Side-chain swaps in a nanobody against a pentapeptide repeat protein

The target, a pentapeptide repeat-containing protein from Eubacteriales (possibly one domain of it): MKMVELEIEKNIGSLLVIDDIQDFQSLIEELKTEGGEIEQKYITALIAENSDCSRVEGFDLIFDNCVFNRVLFEKSYFKNCYFKNCDFSNCDFSNSTFSNCKFQNVKGVGTDFSDSAFKNIWMKECLFRYAVFTSSLLNDCHLEMGDMAEAYFDNCKVKKLTFDNINLMRANFYKTPLKGIDLRTCQIEGIILSTEAKELNGAVVEMLQAAELAKILGVIIK

The starting binder, a 122-residue nanobody: QVQLVESGGGLVQAGASLRLSCAASGSRSFLFFVVMGWYRQAPGKQRELVAAIGGVRSKKNYADSVKGRFTISRDRAKNMVYLQMNSLKPEDTAVYYCNFKFEFGDEEEESWGQGTQVTVSS

The site lay across the target's strands and adjoining loops. At one end, acidic E37 and E57 and aromatic F59 and Y77 faced the binder's CDR1 and CDR2. Target T97, A117 and L137 formed an uncharged middle, and K157 and K159 faced CDR3 at the other end. Numbering is sequential along each chain and follows no antibody scheme. All structures and outcomes here were computed, not measured.

1. R28->V replaced a CDR1 arginine that hydrogen-bonded to the backbone of target S135 and lay against L137, close to the like charge of K157. Relative to the parent sequence (the best design so far), the swap was predicted to be detrimental to binding. The variant could not be placed reliably. Perhaps the arginine's reach and hydrogen bond were worth more than any relief from repulsion.

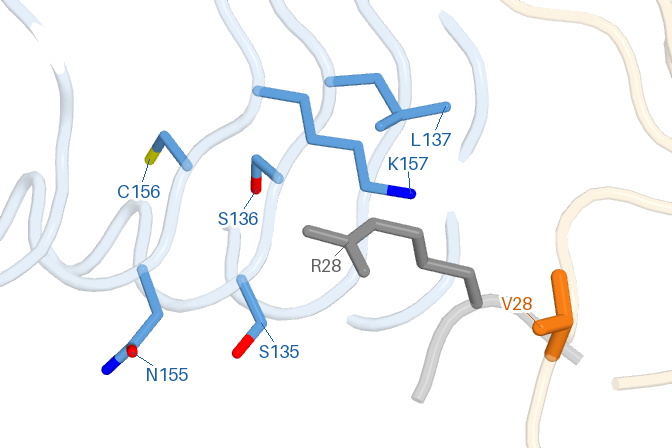
R28->V beside target S135, L137 and K157, with the old side chain gray, the new one orange and target residues blue. Only one of the repeated predictions is pictured each time, with dashes for its possible hydrogen bonds; the text counts only contacts that most of the models share.

2. F104->S removed a CDR3 ring that rested on target A117, F118, K119, L137, L138 and N139. With serine, modelled binding came out weaker than for the parent sequence. No dependable structure emerged, but a small polar side chain would probably leave much of that surface uncovered.

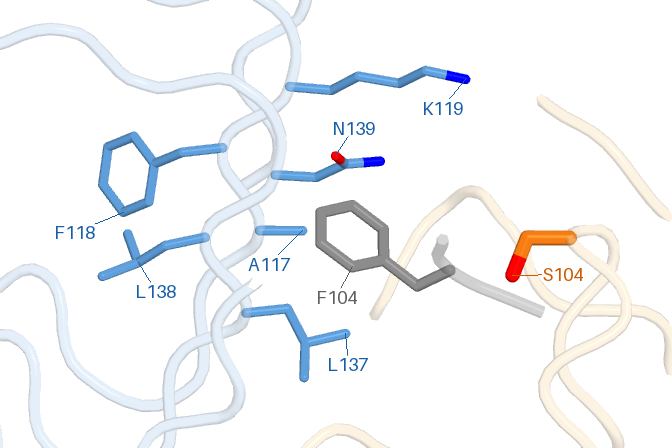
F104->S laid onto the parent's pose, with target A117 to K119 and L137 to N139.

3. F104->P exchanged the same ring, over target A117 and L137, for proline. The predicted consequence for complex formation was a loss, and F104 stayed. The new contacts were uncertain. Proline is largely nonpolar but short, and it restricts the backbone, so together with serine it suggested that this patch needs a large side chain.

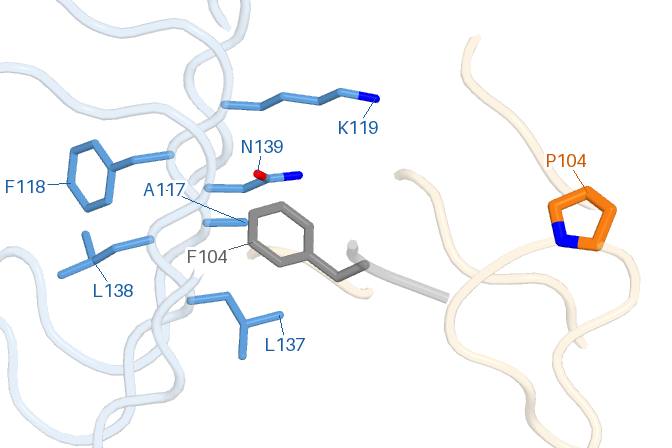
F104->P laid onto the parent's pose, near target A117, F118, L137 and N139.

4. F32->Y added a hydroxyl to a CDR1 ring that touched target E57, S76, Y77 and T97, at a residue with a backbone hydrogen bond to T97. The model said this strengthened the interface, and the variant became the parent sequence. Y32 hydrogen-bonded to target E57 and kept the earlier contacts except S76. Elsewhere, binder L31 reached target N95, while binder R28 lost its bond to target S135. The gain plausibly came from giving the carboxylate a partner while preserving the ring's packing.

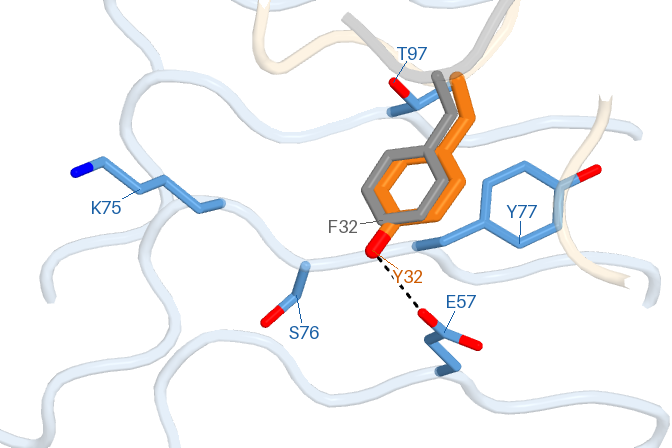
F32->Y among target E57, S76, Y77 and T97.

5. V56->L lengthened a CDR2 side chain that now sat against target F59 and Y77. The swap was expected to harm binding relative to the parent sequence. Leucine kept target Y77 but lost F59, which suggested that compact, beta-branched valine fitted these rings better.

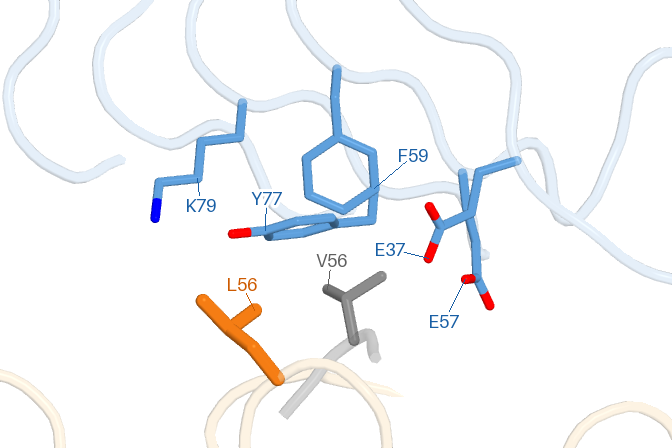
V56->L near target E57, F59 and Y77.

6. L31->G deleted a CDR1 side chain that contacted target N95, S116 and A117. With glycine, computed binding came out far weaker than for the parent sequence. The model found no convincing arrangement for the complex. Glycine likely both removed packing in the middle of the site and loosened the loop.

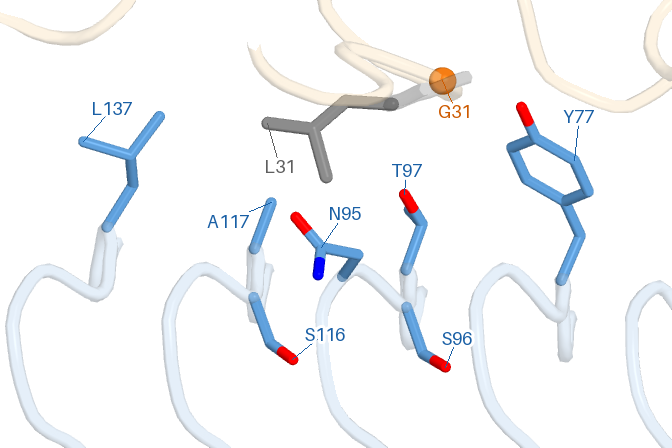
L31->G with target N95, S96, S116 and A117.

7. Y32->T put a small residue in place of the tyrosine that hydrogen-bonded to target E57 and leaned on Y77 and T97. This made about no difference to predicted complex formation, and Y32 stayed. T32 touched only target Y77. Binder L31 lost target S116 and A117, and binder F104 lost target N139, but binder F30, R57 and R76 gained packing against target N95, E37 and R55, respectively. Those gains may have offset the losses, so neither the ring nor its hydrogen bond appeared indispensable.

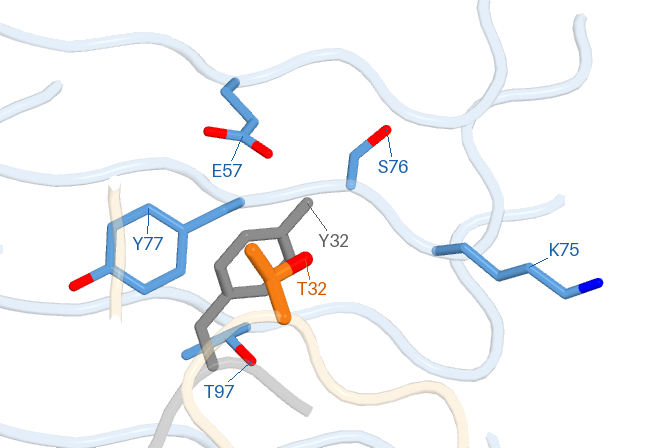
Y32->T beside target E57, Y77 and T97.

8. R57->N took the charge from a CDR2 residue that formed salt bridges with target E37 and E39. According to the model, this greatly weakened the interface. There was no trustworthy geometry to inspect, but asparagine is short and neutral, and losing those salt bridges was the likely cause.

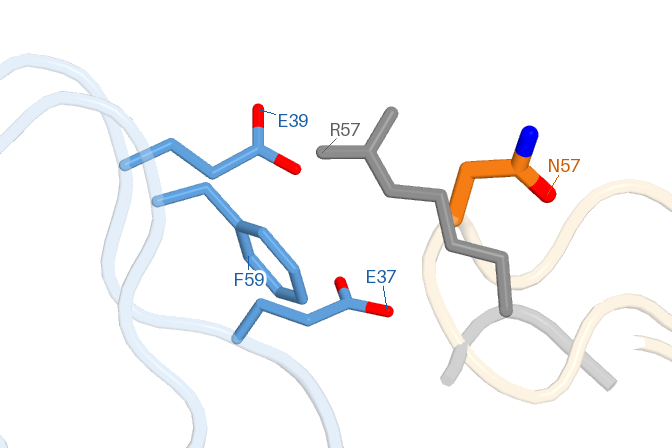
R57->N with target E37, E39 and F59.

9. Y32->D placed an acid where the tyrosine met target E57, Y77 and T97. It was predicted to be highly detrimental to binding compared with the parent sequence, and the variant's placement was unresolved. Since threonine had been tolerated, small size alone was an unlikely explanation. Repulsion from target E57 and the cost of burying a very polar group against Y77 were more plausible.

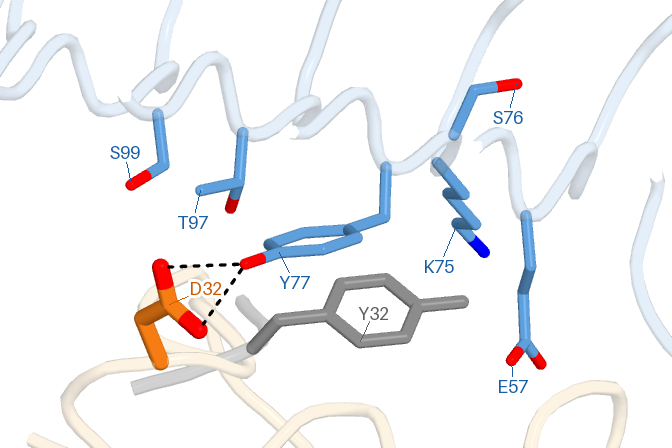
Y32->D near target E57, Y77, T97 and S99.

10. G105->F added a ring at a CDR3 position that only grazed target N139. With phenylalanine, modelled binding came out stronger than for the parent sequence, and the swap was carried forward. F105 spread over target L137, L138, N139, K157, V158 and K159, while binder Y32 picked up target S76. The ring probably helped by covering unused surface beside binder F104. Lysines can suit such packing because their charges sit at the ends of long hydrocarbon stems.

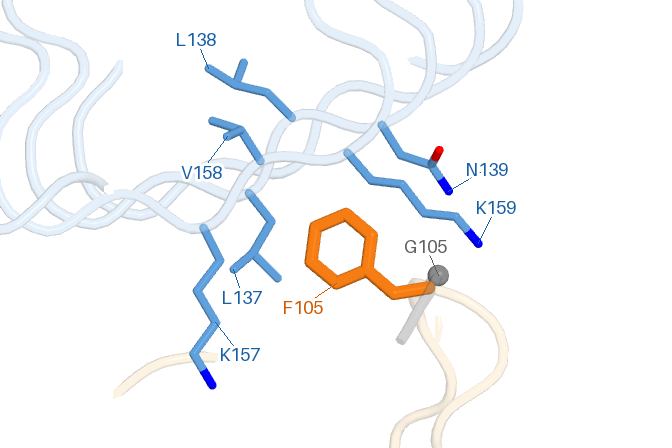
G105->F with target L137 to N139 and K157 to K159.

11. E103->M changed a CDR3 glutamate that had no lasting contact with the target. The computed effect on complex formation was a large loss. The variant could not be positioned with confidence, and the contacts did not explain the result. An effect on loop shape or overall charge was possible.

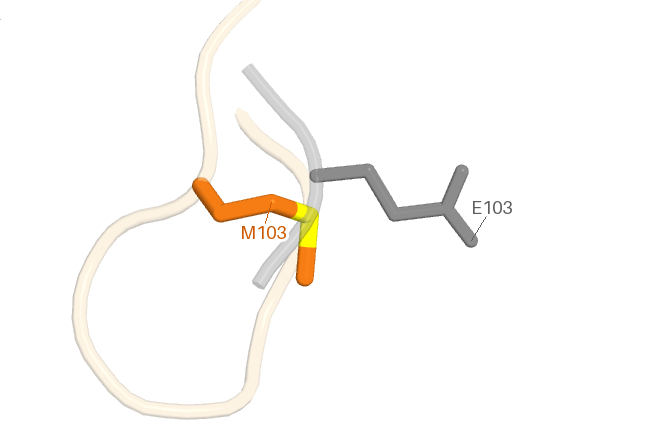
E103->M laid onto the parent's pose, with no target residue close enough to draw.

12. G55->S gave a small side chain to a CDR2 glycine that made no consistent target contact. The model indicated a stronger interface, and the swap joined the parent sequence. S55 did not engage the target either, and binder Y32 and F33 lost their contacts with target S76 and A117, respectively. None of that accounted for the gain, though serine may have steadied the loop carrying binder V56 and R57.

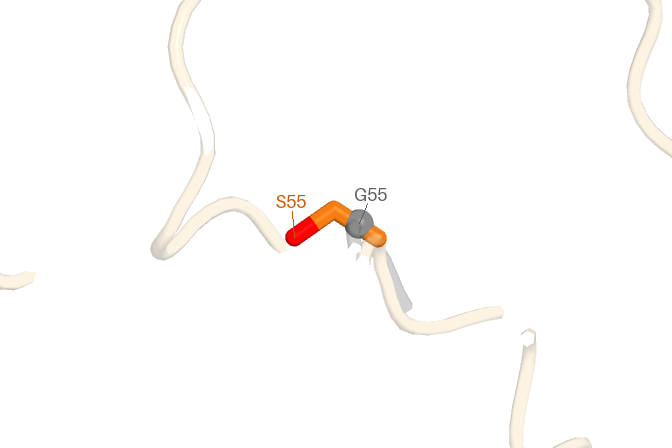
G55->S, with no target residue near enough to show.

13. Y32->N substituted a neutral amide for the tyrosine lying against target E57, Y77 and T97. Relative to the parent sequence, it was expected to be very damaging to binding. No reliable complex was obtained. Asparagine's result argued that charge was not the whole problem with aspartate. Both may lack the nonpolar surface that a ring, or threonine's methyl group, can offer target Y77.

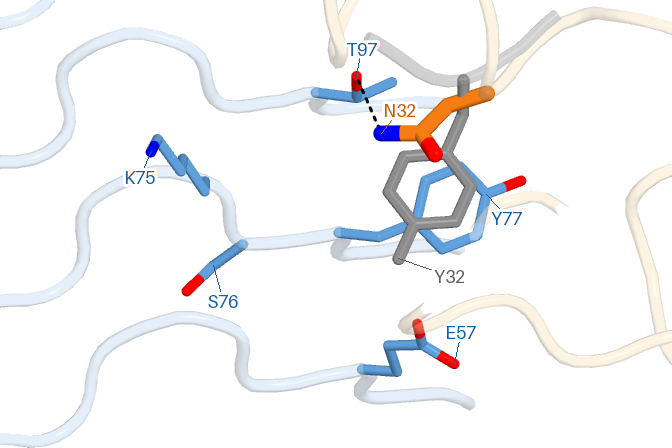
Y32->N among target E57, S76, Y77 and T97.

14. L31->E introduced a charge where the leucine nestled against target N95, S96, S116 and A117. With glutamate, predicted binding came out far weaker than for the parent sequence. E31 held no stable contact, and its neighbours suffered too: binder R28 left target L137, binder F30 left target K75, and binder Y32 lost its backbone bond to target T97. Binder F104 gained a backbone hydrogen bond to target K119 and contact with L138, evidently too little to compensate. Taken with the glycine result, this suggested that leucine's nonpolar bulk anchored CDR1.

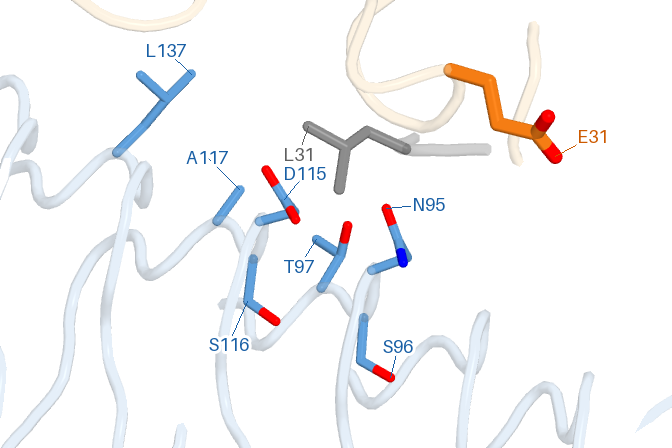
L31->E beside target N95, S96, D115, S116 and A117.

The best design overall came from trial 12 and carried F32->Y, G55->S and G105->F. It was predicted to bind far better than the starting nanobody, with moderate confidence in the modelled interface.

Its sequence: QVQLVESGGGLVQAGASLRLSCAASGSRSFLYFVVMGWYRQAPGKQRELVAAIGSVRSKKNYADSVKGRFTISRDRAKNMVYLQMNSLKPEDTAVYYCNFKFEFFDEEEESWGQGTQVTVSS

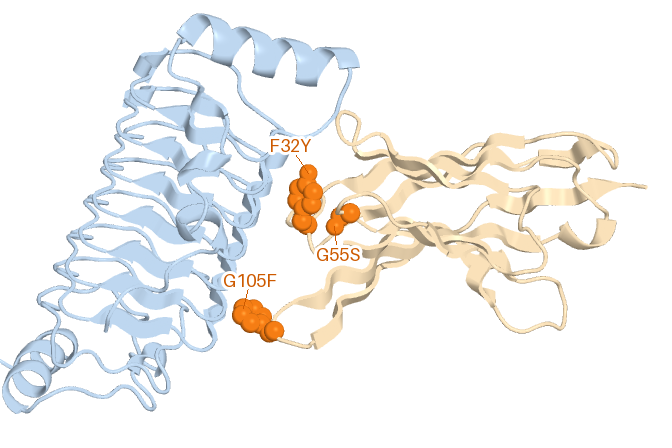
The whole final complex, with the target pale blue, the binder pale orange and the side chains that differ from the start as orange spheres.

Against this target, the predictions favored nonpolar packing across the middle of the site, with complementary charges at its ends. In CDR1, that meant leucine at 31 against target S116 and A117, arginine over valine at 28, and tyrosine at 32 to meet target E57 and Y77, although threonine did about as well there. In CDR2, it meant a compact valine at 56 against target F59 and Y77, and a long, positive arginine at 57 for target E37 and E39. In CDR3, it meant aromatic rings at 104 and 105 over the surface around target L137. Binder D106 and E109 paired with target K159 and K157, but neither was varied.

Positions without steady target contact mattered too, with serine preferred to glycine at binder 55 and glutamate to methionine at 103. In the binder, the predictions weighed most heavily against glycine or glutamate at 31, aspartate or asparagine at 32, asparagine at 57 and methionine at 103. They also disfavored leucine at 56 and giving up the ring at 104.